# Fitting a minibinder to the loop and helix of a bacterial acylphosphatase

A surface that mixes exposed backbone, charged side chains and hydrophobic patches poses an awkward chemical problem. Covering the greasy parts pays off, but every polar group taken out of water needs a new partner at the right distance and angle. A 65-residue minibinder faced such a site on a bacterial acylphosphatase.

Target sequence: MRAVAITVHGRVQGVGFRYSLREEAQRRGVRGWVRNRRDGSVEALLSGDAREVDAVLAWAHQGPPSAEVDRVDVADSSETAPDGFEIRATA

Starting binder: NKKEHLTFEDLKEIFLEVVKKHPGYSDKELIEIFLEQVEEHDEKPDLNRAIRNFEIILKEWRKQQ

Backbone model:
Amino acid sequence: MRAVAITVHGRVQGVGFRYSLREEAQRRGVRGWVRNRRDGSVEALLSGDAREVDAVLAWAHQGPPSAEVDRVDVADSSETAPDGFEIRATA
Amino acid sequence: NKKEHLTFEDLKEIFLEVVKKHPGYSDKELIEIFLEQVEEHDEKPDLNRAIRNFEIILKEWRKQQ
């Protein structure tokens, strides 16, 4: 089991990133949340089977077609994930 | 312009404006724009509730297309 906190930088808001990440996570059984940050980045928690978390993380480096991902910052996390995968309010 | 709480009717009005302004957009693109609009109109939005309502409204809207 693996949990990571990520921050996605680039042209990543307003392009369907949050919903697409939620779909990818749900398809793979990855729990967590995603939100927009006021600095323009997208922040997420990904928690689940290590292979599935790595797959969602790899997807996040590309994002949906309209996204231009510049960098993904990744850190191990001990945060407890919710049941399922949520979109949370901008912070 | 922000409210303390958006009703279902408020969310439906937002949905309709989004689809009118963005013809040909995918559901994924539409929901992102919809959620951005919800946050512009609601000070402390429940985005999970907004998503559930979006899905209901979208389903009904598609039946009429």

The site comprised the target's G14–G16 loop, the following helix with R18, Y19 and E23, and the C-terminal stretch from E86 to T90. The binder met it with its second and third helices. Each trial made one change to the parent, meaning the best design up to that point. Every structure here, and every gain, loss or tie, was computed rather than measured.

## The terminal strand and the glycine loop

Trial 1 was N48H, under which interaction with the target was predicted to be disfavoured. Binder N48, on helix 3, had rested against target E86. With histidine there, the binder could not be placed reliably, so the contacts offered no explanation.

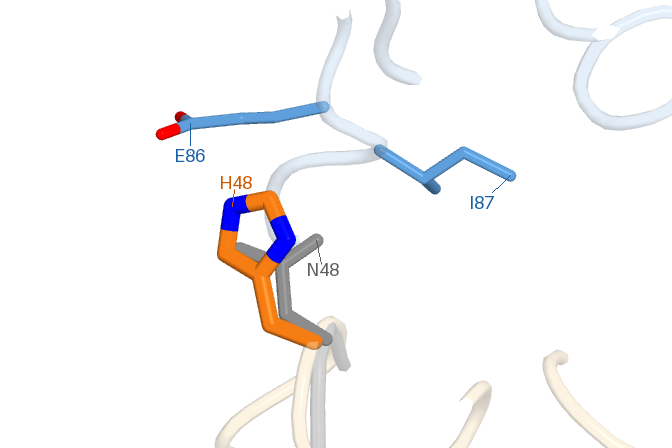
N48H laid onto the parent's pose near target E86 and I87, with the old side chain gray, the new one orange and target residues blue. In every panel, a dashed line is a polar contact in that particular model; the discussion ignores those that don't recur across predictions.

Trial 2, E32D, sent predicted binding sharply upward. On binder helix 2, glutamate had touched target G16 and formed a salt bridge with R18. Aspartate kept both contacts, packed against target G14 and hydrogen-bonded to the backbone of G14, V15, G16 and F17, with a further backbone hydrogen bond involving R18. Binder E29 also gained contacts with target V15 and S66, and binder E39 with A89, while binder N48 left E86.

Backbone NH groups at the start of a helix make a natural nest for an anion, and the shorter acid probably seated its carboxylate there more neatly. E32D was carried forward.

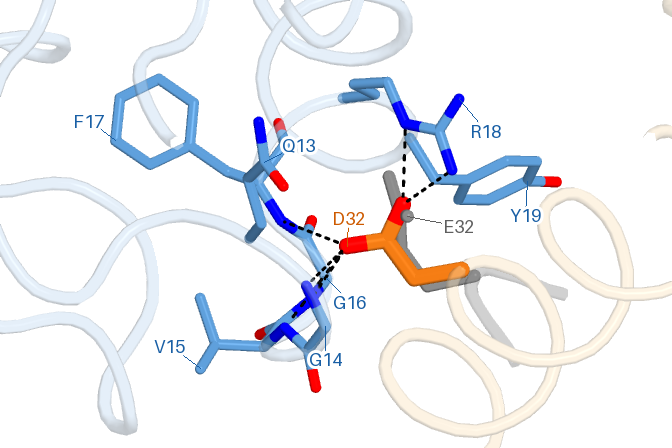
E32D beside the target segment from Q13 to Y19.

## The C-terminal stretch

What E39W did in trial 3 was greatly reduce modelled binding. Binder E39, further along helix 2, had lain against target A89 and T90, hydrogen-bonding to both the side chain and backbone of T90. Tryptophan touched target R38 and A89 but made neither bond, and binder D32 lost its bond to target F17. Binder E36 picked up polar contacts with target R18, N36 and T90, apparently too little to compensate.

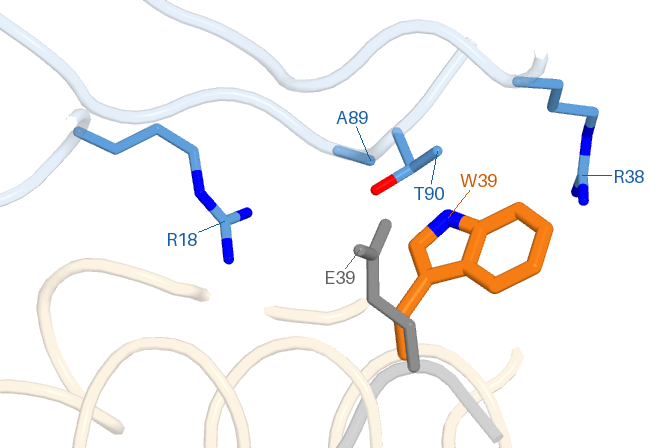
E39W with target R18, R38, A89 and T90.

Carrying E39H in trial 4, the binder formed a far weaker predicted interaction than the parent. Histidine kept only the contact with target A89, and binder E36 gained the same three partners. D32 kept its bonds this time, which pointed to the missing glutamate bonds to target T90 as a shared cost.

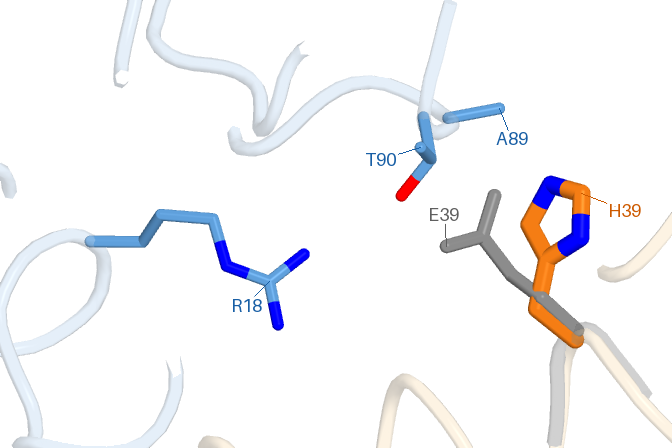
E39H with target R18, A89 and T90.

For E39S, trial 5, expected binding was weaker than the parent's. Serine made no consistent contact with the target, and binder E36 again stepped in. The smaller penalty suggested that losing the glutamate hurt, and that putting a ring in its place hurt more. E39 stayed.

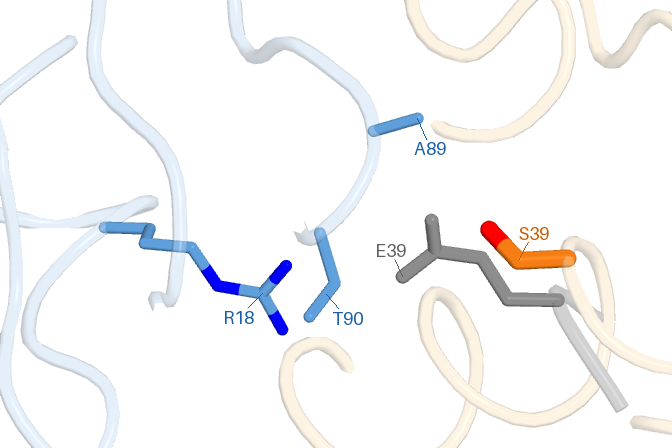
E39S with target R18, A89 and T90.

Trial 6, N48D, had essentially no computed effect. In this parent, binder N48 only grazed target I87, and aspartate found no lasting partner. There was probably little to lose here.

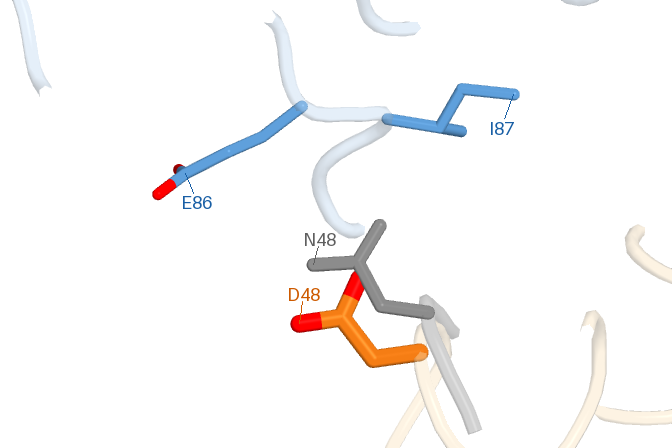
N48D near target E86 and I87.

## In and around the glycine loop

Under E29F, trial 7, the modelled interaction was strongly disfavoured. Binder E29, on helix 2, had packed against target V15 and hydrogen-bonded to S66. Phenylalanine touched both but could not make that bond. Elsewhere, binder D32 lost its bond to target F17, and binder E39 its contact with A89.

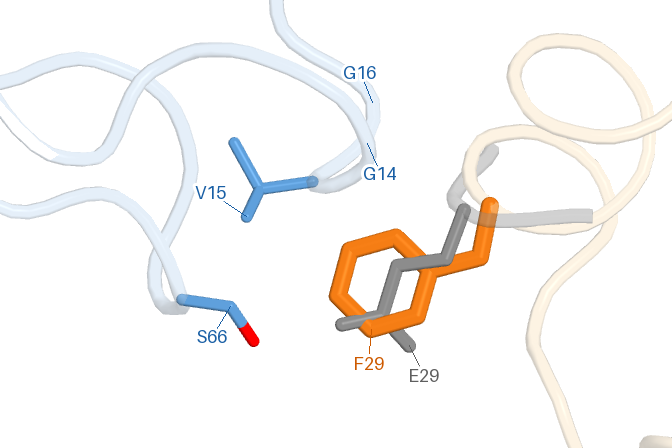
E29F with target G14, V15, G16 and S66.

With E29Y in trial 8, predicted binding went steeply downward. Tyrosine kept the contact with target V15 and traded S66 for packing and a backbone hydrogen bond at G14. Binder D32 again lost its bond to target F17. Both rings may have been too bulky to sit comfortably beside the loop.

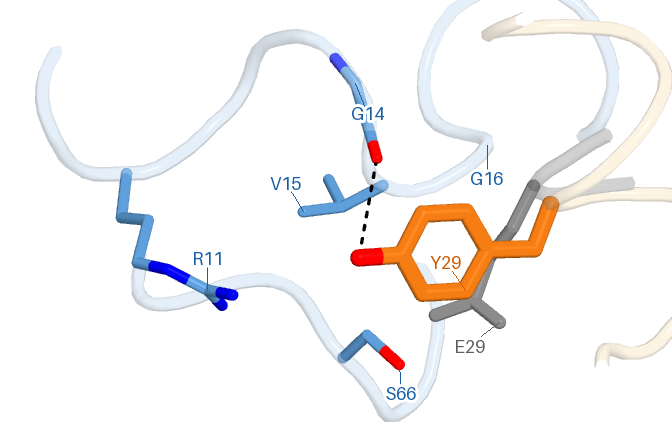
E29Y with target R11, G14, V15, G16 and S66.

Trial 9, D32L, greatly reduced computed binding. Leucine branches much as aspartate does, but its side chain can neither accept hydrogen bonds from the target loop nor pair with R18. No dependable binding arrangement emerged, consistent with the aspartate having anchored the parent.

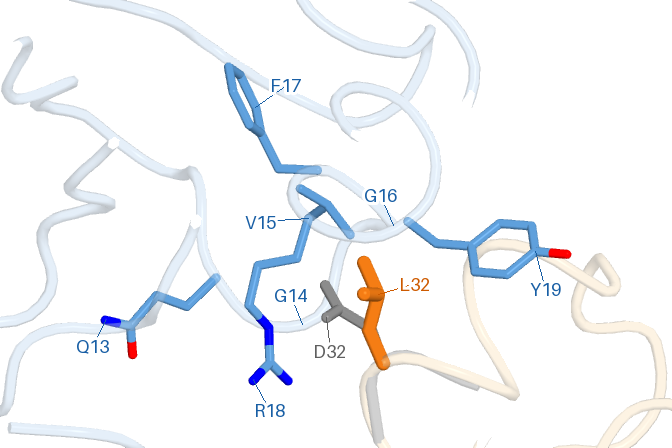
D32L laid onto the parent's pose, beside target Q13 to Y19.

## The face of the target helix

Carrying L35W in trial 10, the binder was predicted to hold the target far more weakly than the parent did. Binder L35, on helix 2, had packed against target I87. Tryptophan reached target R18 and Y19 as well, and binder E36 gained a bond to target N36, but binder E39 lost its packing against T90. The large ring may have crowded the interface even while touching more of it.

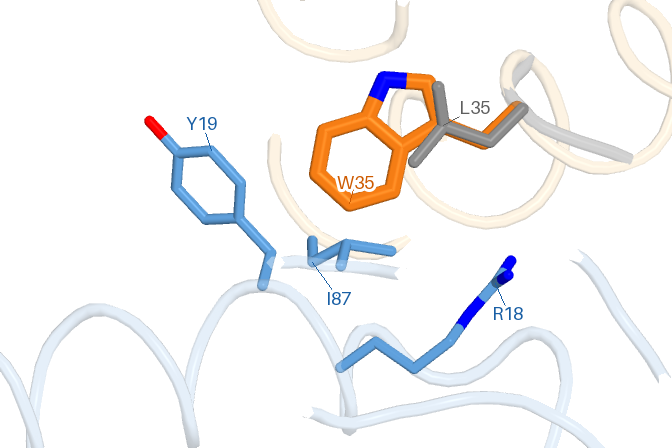
L35W with target R18, Y19 and I87.

For I31D, trial 11, expected binding was far below the parent's. Binder I31, on helix 2, had leaned on target Y19, whereas the variant had no clear placement. A plausible reason was the cost of taking a charge out of water to lay it against an aromatic ring.

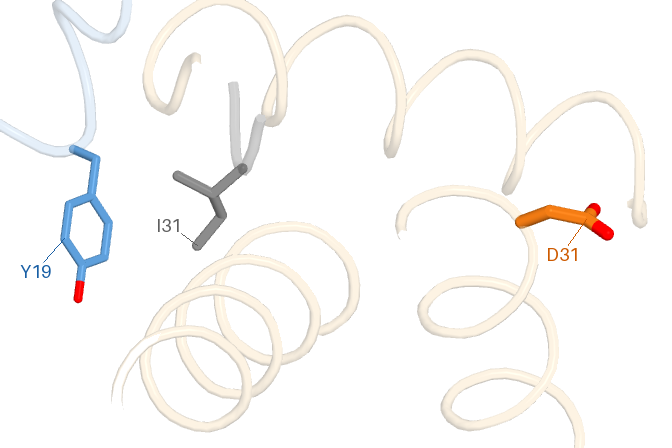
I31D laid onto the parent's pose next to target Y19.

Trial 12, D32F, had little net effect on predicted binding. The binder sat differently, however: phenylalanine packed against target Y19, S20 and E23 in place of aspartate's network with the loop and R18. The tie therefore compared two arrangements and did not show that the loop could accept a ring. D32 stayed.

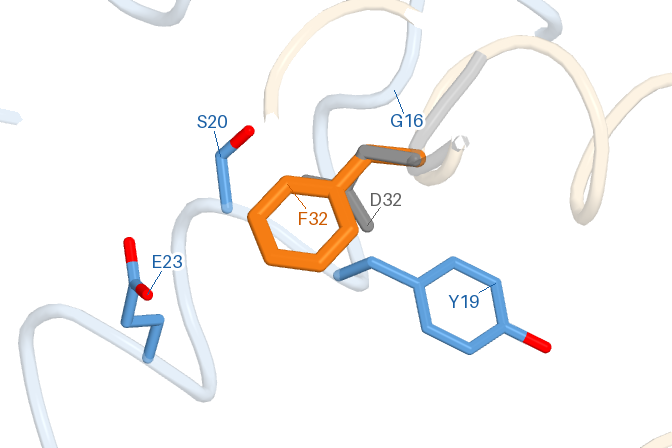
D32F with the old binder laid onto the new pose, near target G16, Y19, S20 and E23.

Under I51F, trial 13, the computed interaction was heavily disfavoured. Binder I51, on helix 3, had touched target I87, and phenylalanine added Y19 and R22. Binder L47 gained a contact with target A89 as E39 lost one, and binder E55 lost its hydrogen bond to target Y19. As at position 35, extra bulk seemed to disturb neighbouring contacts.

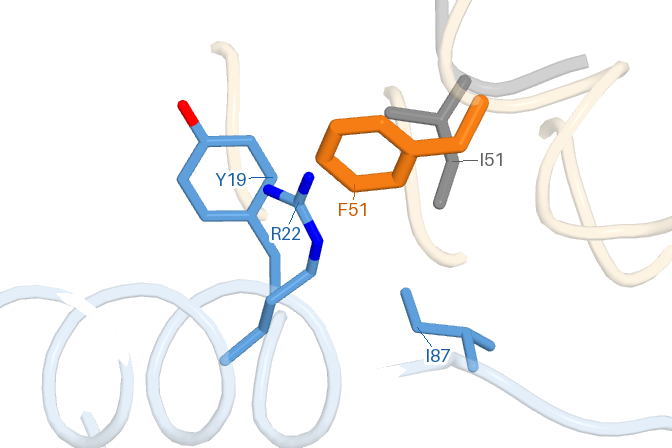
I51F with target Y19, R22 and I87.

## Along binder helix 2

Trial 14, E36D, moved predicted binding upward. Binder E36 had only brushed target Q13, G14, R18 and N36. Aspartate made a salt bridge with R18 and a hydrogen bond to target N36. With one fewer rotatable bond, it probably held the same charge in a more useful place. E36D joined E32D in the parent.

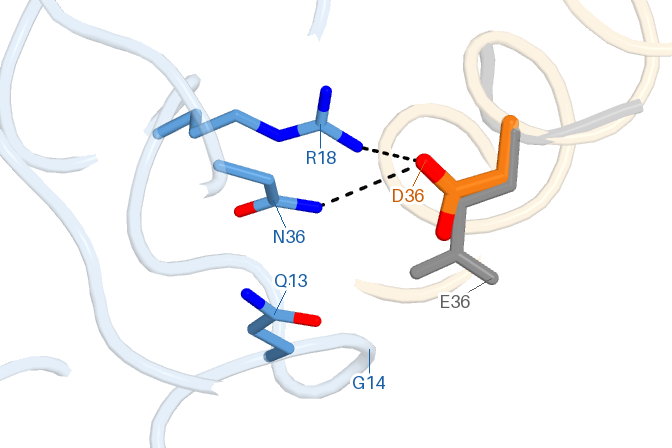
E36D with target Q13, G14, R18 and N36.

What I31A did in trial 15 was boost modelled binding. Alanine still touched target Y19, and the contact differences lay elsewhere. Binder N48 gained packing against target E86 and a hydrogen bond to the I87 backbone, while binder E55 packed against Y19. In exchange, binder D32 lost its bonds to target G14 and V15, and binder D36 its bond to target N36. A smaller but still nonpolar side chain may have let helix 3 settle closer. I31A was carried forward.

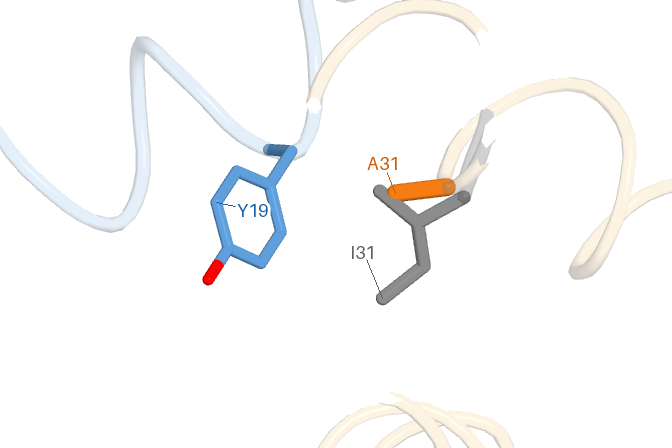
I31A next to target Y19.

Carrying E29L in trial 16, the binder roughly matched the parent's predicted binding. Leucine kept the contact with target V15 and dropped the S66 bond. Binder D32 regained its bonds to target G14 and V15 but lost F17, and packing against target A89 passed from binder E39 to L47. The S66 bond thus looked dispensable, making ring bulk a likelier explanation for the aromatic results, although those came from an earlier parent. E29 was retained.

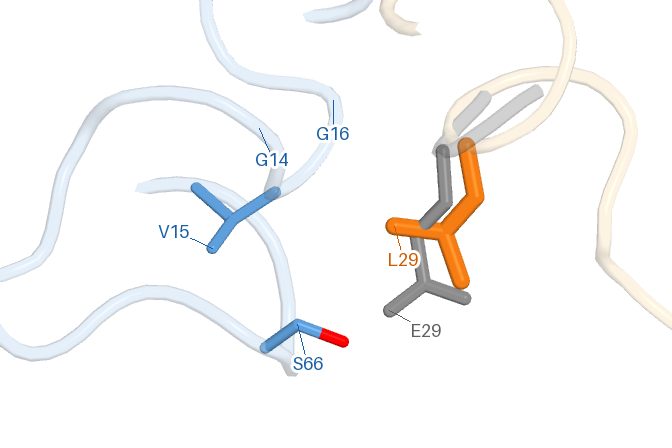
E29L with target G14, V15, G16 and S66.

For K28H, trial 17, expected binding was on par with the parent's. Binder K28 had packed against target Y19 and formed a salt bridge with E23. Histidine touched Y19, S20 and E23 and hydrogen-bonded to E23, while binder D32 regained its bond to target V15. The exchanges apparently balanced, and K28 stayed.

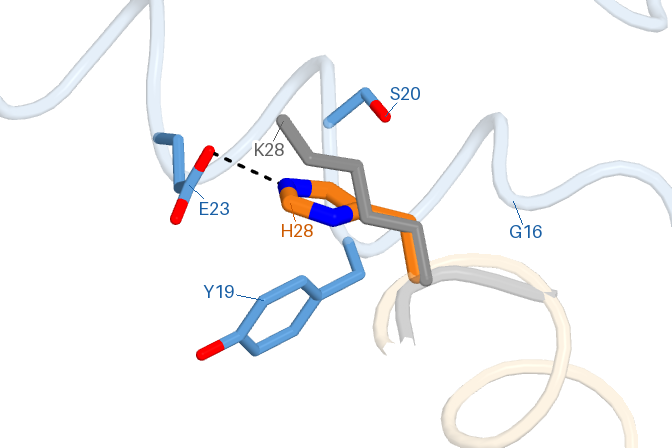
K28H with target G16, Y19, S20 and E23.

## The whole interface

The best design in the series came from trial 15 and carried I31A, E32D and E36D. Its predicted binding was far better than the start's, and its interface was modelled with confidence.

Final binder: NKKEHLTFEDLKEIFLEVVKKHPGYSDKELADIFLDQVEEHDEKPDLNRAIRNFEIILKEWRKQQ

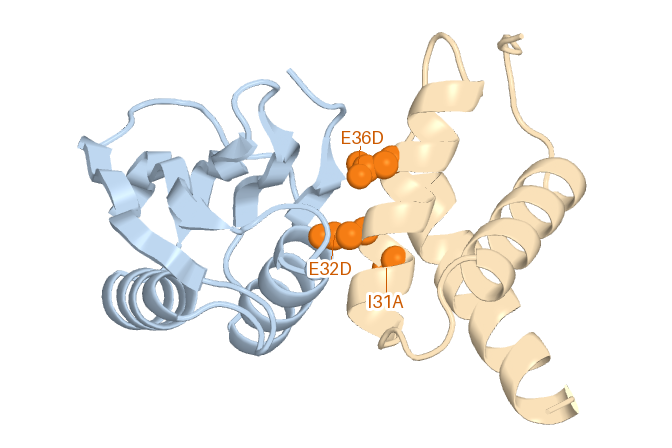
The final complex, with the target pale blue, the binder pale orange and the side chains that differ from the start as orange spheres.

The predictions favoured three acids on binder helix 2: a short one at 32 for the target's loop backbone and R18, another short one at 36 for R18, and glutamate at 39 to reach T90. Around target Y19 and I87, they favoured modest nonpolar side chains, with alanine at binder position 31, leucine at 35 and isoleucine at 51.

Binder positions 28, 29 and 48 allowed some latitude, tolerating histidine, leucine and aspartate respectively. The predictions argued against aromatic rings at 29, 35, 39 and 51, histidine at 48, aspartate at 31 and leucine at 32. Overall, they preferred well-placed carboxylates and compact packing to larger side chains that simply touched more of the target.